Nanobody variants against a bacterial SnoaL-like protein

An arginine on a target helix stood out in this binding site, because the nanobody's framework, CDR2 and CDR3 all converged on it. The target was a bacterial SnoaL-like domain-containing protein. All structures and binding effects described here were inferred by computation, not observed in experiments.

Target sequence: MSTEAVAKRLVAMCRHGQFEEAQHELYAKDAVSIEPEAMANGPMGNVQGLDAILEKGKRFQAGVTQLHGIEVSDPLIAGNWFSVVMTMDVTMKEYGRLTMTEICVYHVKDDKITREQFFYDTGG

Starting nanobody (VHH): QVQLVESGGGMVQPGGSLRLSCAASGFTFSGYAMSWVRRAPGKGPEWVSSISRDGDITLYADSVKGRFTISRDNAKNTLYLQMNSLKPEDTALYYCAKSKNVYSGNLDDWGQGTQVTVSS

A model of the two together, with the target as the first chain:
Amino acid sequence: MSTEAVAKRLVAMCRHGQFEEAQHELYAKDAVSIEPEAMANGPMGNVQGLDAILEKGKRFQAGVTQLHGIEVSDPLIAGNWFSVVMTMDVTMKEYGRLTMTEICVYHVKDDKITREQFFYDTGG
Amino acid sequence: QVQLVESGGGMVQPGGSLRLSCAASGFTFSGYAMSWVRRAPGKGPEWVSSISRDGDITLYADSVKGRFTISRDNAKNTLYLQMNSLKPEDTALYYCAKSKNVYSGNLDDWGQGTQVTVSS
């Protein structure tokens, strides 16, 4: 499976809200997840390994009341890297309905994602 | 002025238990999420656990899940951390911290910490 094939599969699954399923299917066991530095002292910080990535996802989901919509861009691909813009329309238990938009960057090796890194504004 | 005072630390053997407390004043305690963060000797801060303002959401680092329990008593302006099955790697200075929400990694207000030492 090429980097393009991995990217297209990830985008298709995420467009259907199948985030955990995509992680099980497409991520290497030793994948790393990197967040903005401002997240370092909280539950959404950097983690190492697929199991930790899955647990980070569960921590996020614990505060979600409802997912109203997901938009995922077509991927931009360069060698073994790809990126998407992901937008979520979500209701959170503590602050109601909001829109989250982030740039997601992925590295692929041996047909598996080995690194995810997220970029978003943390102050406003 | 925000004040957070941690207590309940001490020396215990591996497998032992401790209960930490954090007394809060100078802000509306029930309006904020709260966290425990620890700093082992020579290391940077490590997030341990967070609790939402009304207690409905509790979150734990993978290394402590199943052993530690975070709780709060908003009537007493107090945050707690029950630590069971303690391990030498839990040795650290434990801080409580205030944040706007349970997911925040930006913890602007911290206490002075309480030392937990698990003998090896």

Residues are numbered sequentially along each chain, not by an antibody scheme. The arginine, target R59, lay against binder W47, L59 and Y103 and formed a salt bridge with binder D62. The site also included target residues A38 to M44 and M92 to Y95. Each step compared one mutation with the parent sequence, meaning the best design at that point.

Step 1. The binder's CDR2 was mutated from L to Q at position 59, where the leucine had rested against target P43 and R59. Computed binding fell sharply, and the parent sequence was kept. The variant could not be placed reliably on the target. A polar amide was probably a poor substitute for leucine against a proline ring and the hydrocarbon part of an arginine.

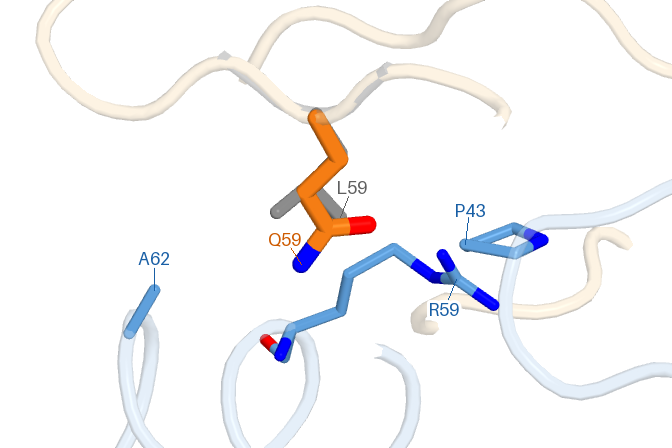
L to Q at position 59, overlaid on the parent's pose, with the old side chain gray, the new one orange, and target P43, R59 and A62 blue. In every panel, a dashed line is a polar contact in that particular model; some don't hold up in repeat predictions, and the text doesn't count them.

Step 2. A mutation of S to M at position 50 replaced a CDR2 serine that only grazed target P43. The variant ranked far worse and was dropped. No dependable bound structure emerged, but methionine may have needed more room than this spot offered.

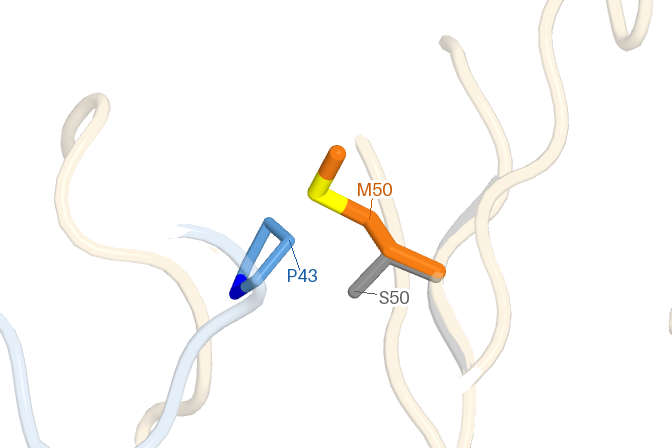
S to M at position 50, overlaid on the parent's pose, with target P43.

Step 3. In CDR3, S to F at position 104 altered a residue in faint contact with target G42 and P43. Computed binding went down, so the serine stayed. The phenylalanine lay against target M39, F60, M92, Y95 and M100, while binder R53 and K100 gained packing with target E94 and G124, respectively. However, target R59 lost its packing with binder L59 and its salt bridge with binder D62, and binder S52 came off target E94. Accommodating the ring may have cost more elsewhere than it gained locally.

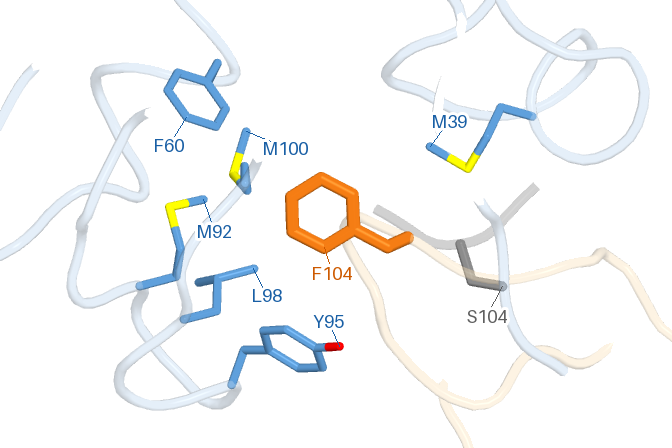
S to F at position 104, with target M39, F60, M92, Y95, L98 and M100.

Step 4. The mutation D to S at position 56 changed a CDR2 residue with no lasting target contact. It ranked better and became part of the parent sequence. The serine made no steady contact either, but its surroundings shifted. Binder R53 replaced S52 in packing against target E94, and binder D54 came near that like-charged glutamate. The backbone hydrogen bond of binder V102 moved from target E94 to Y95, which lost its hydrogen bond with binder N101. These exchanges did not clearly explain the gain, though removing a negative charge from a loop facing a glutamate may have helped.

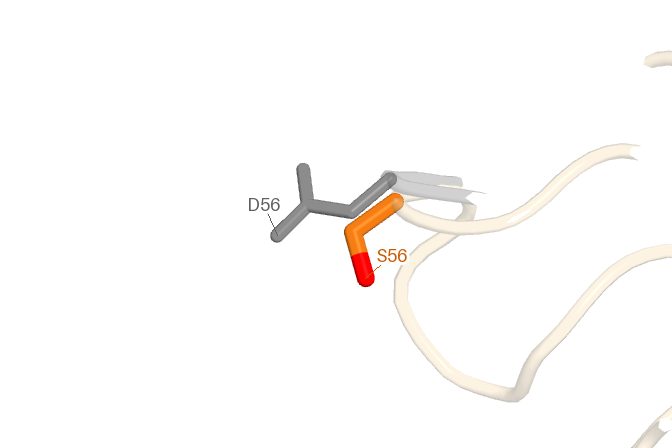
D to S at position 56, with no target residue near enough to be drawn.

Step 5. CDR3 was mutated from S to N at position 104, where the serine still brushed target G42 and P43. A steep drop in computed binding ruled the variant out. The asparagine made only glancing contact with target A38 and G42, which left the size of the loss unexplained. Together with step 3, this suggested that the loop was best served by a small residue here.

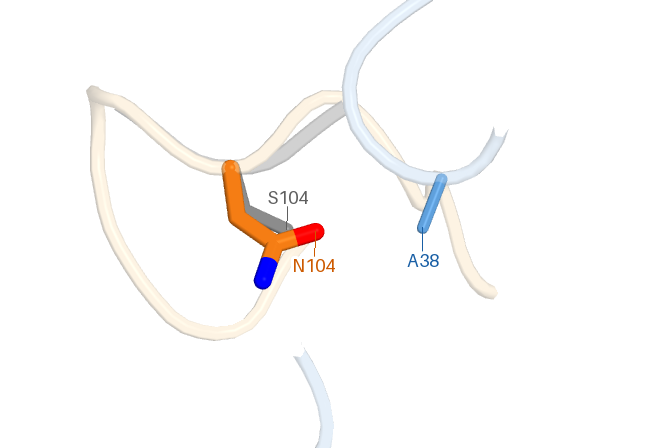
S to N at position 104, with target A38.

Step 6. In CDR2, I to L at position 57 reshaped a side chain that had leaned on target K93. Computed binding went up, and the mutation was carried forward. The leucine met target A62 instead, and binder R53 stopped packing against target E94. The two residues have the same size and similar hydrophobicity, so the benefit probably came from shape, as leucine branches farther from the backbone.

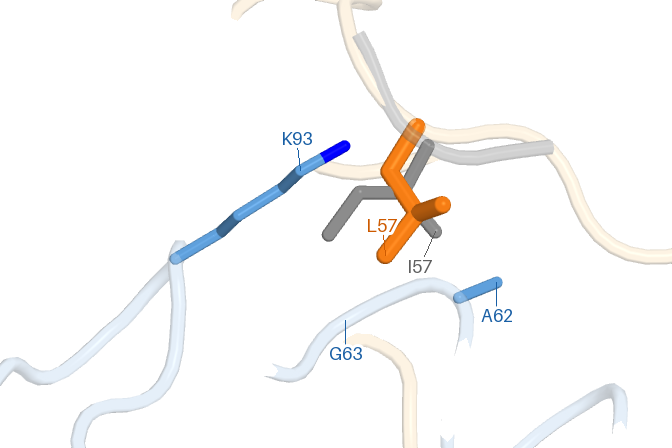
I to L at position 57, with target A62, G63 and K93.

Step 7. A mutation of L to E at position 59 put an acid in place of the CDR2 leucine lying on target P43 and R59. It ranked far below the parent sequence and was discarded. The modelled complex was too uncertain to assign contacts. Glutamate can pair with arginine, but this result and step 1 both implied that nonpolar packing mattered more here.

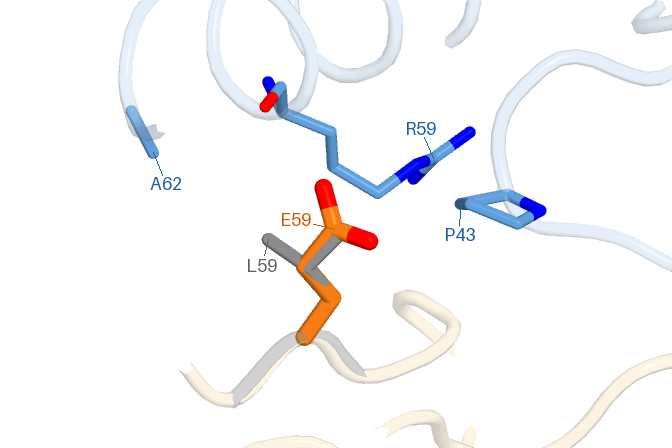
L to E at position 59, overlaid on the parent's pose, with target P43, R59 and A62.

Step 8. The CDR2 serine that lightly touched target P43 was changed by S to Y at position 50. Computed binding went far down, and serine was retained. The tyrosine did settle against target P43, and binder R53 and V102 gained packing with target E94 and Y95, respectively. But target R59 lost its salt bridge with binder D62 and its hydrogen bond with binder Y103, and the backbone bond between binder N106 and target A38 disappeared. As with methionine, the likely problem was bulk that kept the surfaces from seating together.

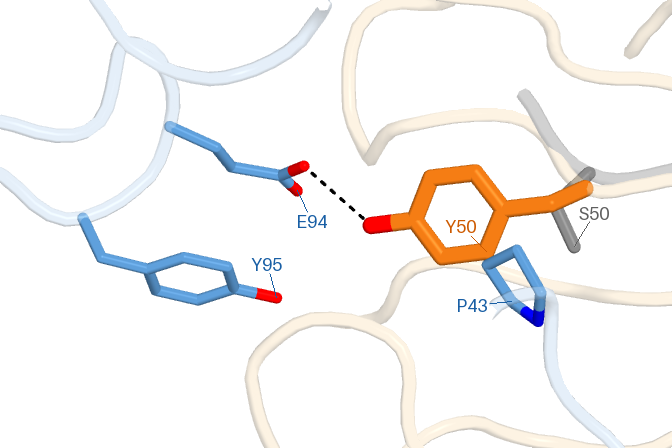
S to Y at position 50, with target P43, E94 and Y95.

Step 9. In CDR3, N to V at position 101 replaced an asparagine that sat against target Y95. The ranking was essentially unchanged, and the parent sequence stood. Valine touched the same tyrosine and gained no other partner, so a short nonpolar side chain apparently offered no advantage.

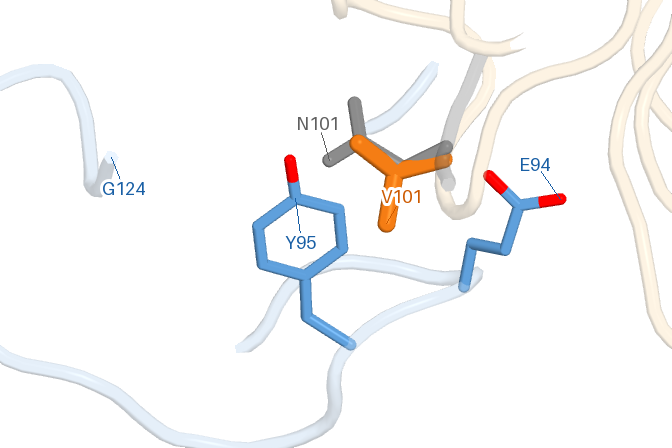
N to V at position 101, with target E94, Y95 and G124.

Step 10. The mutation Y to D at position 103 replaced a CDR3 tyrosine nestled among target M44, R59, F60, G63 and M92. That tyrosine also hydrogen-bonded to the backbone of target R59, F60 and G63. The variant ranked far worse and was not kept. No trustworthy binding arrangement was predicted. Aspartate was presumably too short to reach those backbone groups, and its charge would be costly to bury among methionine and phenylalanine side chains.

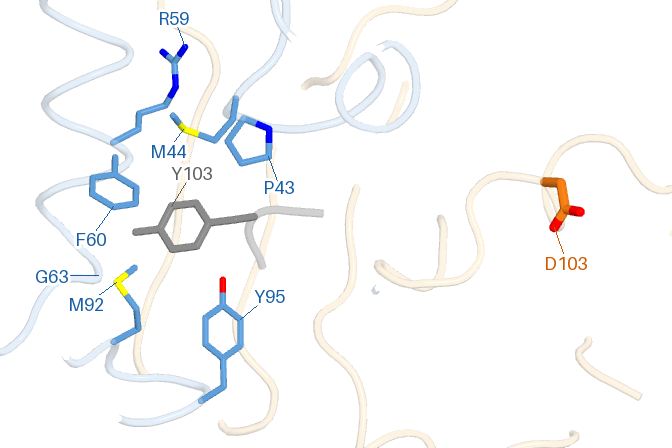
Y to D at position 103, overlaid on the parent's pose, with target P43, M44, R59, F60, G63, M92 and Y95.

Step 11. CDR3 was mutated from N to L at position 101, where the asparagine rested on target Y95. Computed binding rose, making this variant the parent sequence. The leucine lay against both E94 and Y95 of the target. Further packing appeared between binder R53 and target E94, binder L57 and target K93, and binder Y103 and target P43. With more reach than valine, leucine probably covered this target loop better and helped neighbouring residues settle.

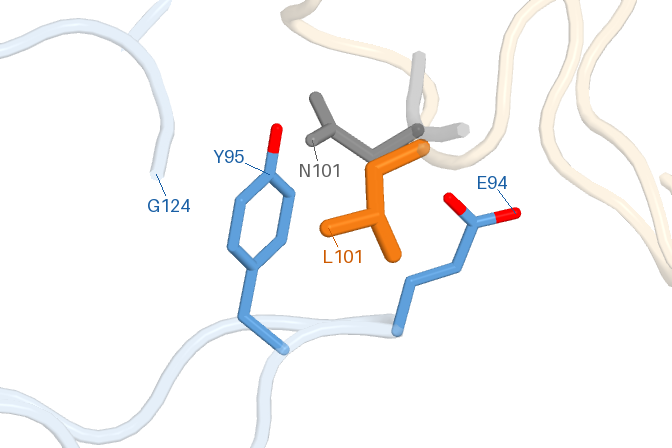
N to L at position 101, with target E94, Y95 and G124.

Step 12. A mutation of V to W at position 102 changed a CDR3 valine that, in this parent, touched target E94 and made a backbone hydrogen bond to it. The result ranked far worse, so valine remained. The variant had no well-defined position on the target. Tryptophan has the same backbone groups, which suggested that its large ring either crowded the interface or distorted the loop.

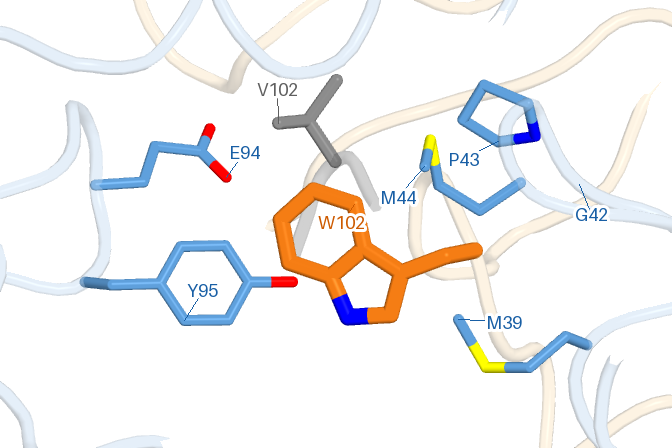
V to W at position 102, overlaid on the parent's pose, with target M39, G42, P43, M44, E94 and Y95.

Step 13. The CDR3 leucine spanning target E94 and Y95 was changed by L to S at position 101. Computed binding declined, and the leucine was kept. Serine touched target Y95 and hydrogen-bonded to it, but no longer reached E94. The packing that binder R53, L57 and Y103 had gained in step 11 also vanished. A hydrogen bond seemed to be worth less here than broad nonpolar contact.

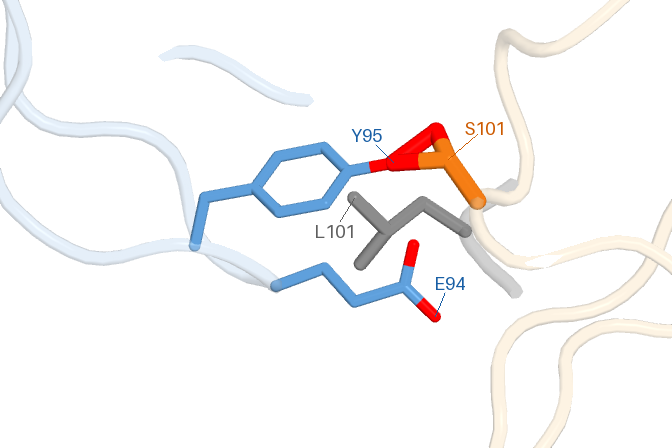
L to S at position 101, with target E94 and Y95.

Step 14. In CDR3, V to H at position 102 replaced the valine that met target E94 through packing and a backbone hydrogen bond. Computed binding dropped heavily, leaving the parent sequence in place. The prediction gave no reliable complex to inspect. Histidine and tryptophan differ in polarity but both carry rings, so the position probably favored valine's compact, branched shape.

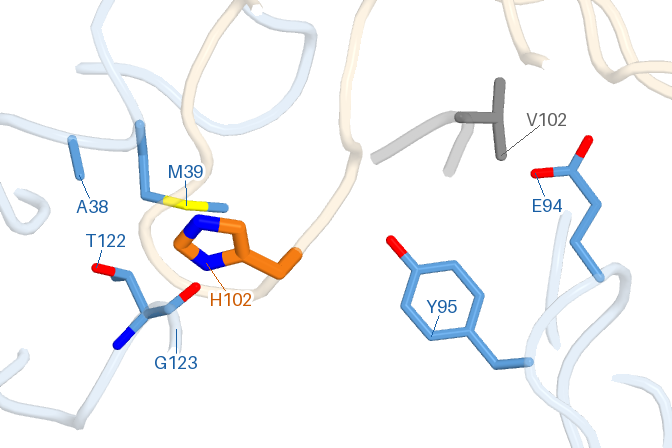
V to H at position 102, overlaid on the parent's pose, with target A38, M39, E94, Y95, T122 and G123.

Step 15. The mutation Y to L at position 103 replaced the CDR3 tyrosine, which by now touched target P43 and Y95 as well as M44, R59, F60, G63 and M92. Its side chain still hydrogen-bonded to the target helix, and its backbone to target Y95. This variant ranked far worse and was set aside. Leucine kept contact only with target M44 and F60 and made none of those hydrogen bonds. Binder S52 and R53 also lost packing with target E94, as did binder L57 with target K93. Hydrophobicity alone apparently could not replace the tyrosine's long ring and hydroxyl group.

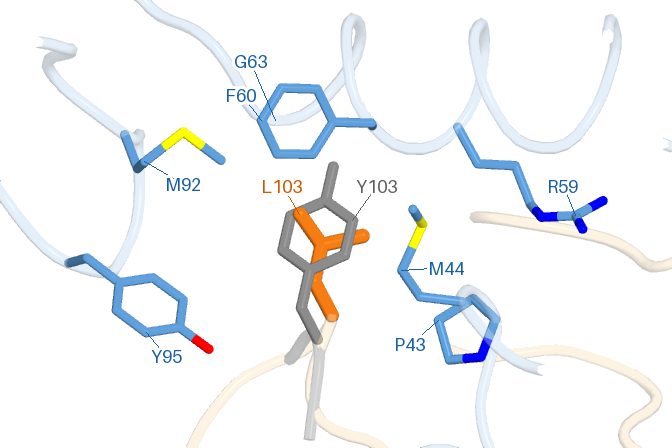
Y to L at position 103, with target P43, M44, R59, F60, G63, M92 and Y95.

The best design overall came from step 11 and ranked far better than the start. It carried D to S at position 56, I to L at position 57 and N to L at position 101.

Final nanobody: QVQLVESGGGMVQPGGSLRLSCAASGFTFSGYAMSWVRRAPGKGPEWVSSISRDGSLTLYADSVKGRFTISRDNAKNTLYLQMNSLKPEDTALYYCAKSKLVYSGNLDDWGQGTQVTVSS

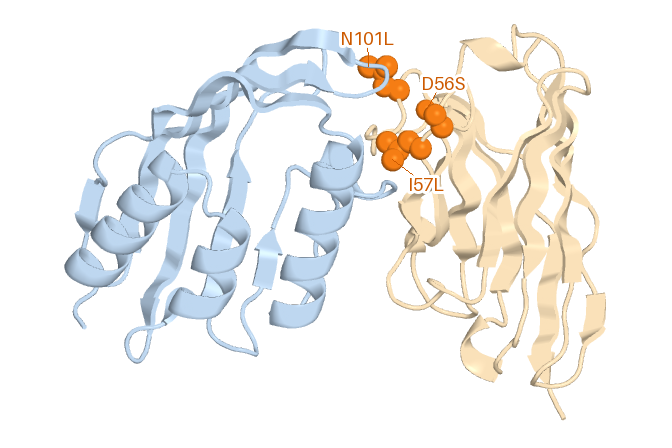
The final complex, with the target pale blue, the binder pale orange and the side chains that differ from the start as orange spheres.

The predictions favored a binder anchored by tyrosine at position 103, with its ring in the pocket lined by target M44, F60 and M92 and its hydroxyl against the helix backbone. Beside it, they preferred a compact valine at 102 and a leucine at 101 long enough to cover target E94 and Y95. In CDR2, they favored leucine at 59 against target P43 and R59, leucine over isoleucine at 57, and serine over aspartate at 56.

Other contacts supported the final model but were never tested by mutation. Binder R53 formed a salt bridge with target E94, binder D62 with target R59, and binder K65 with target E55. Binder W47, L107 and W110 gathered around target N41, while binder G105 and N106 made backbone hydrogen bonds with target N41 and A38, respectively.

The binder changes to avoid, as judged by computed binding, were polar or acidic residues at 59, rings at 102, shorter side chains at 103, and larger residues in place of the serines at 50 and 104. Extra packing was favored when it left the existing contacts around target R59 intact.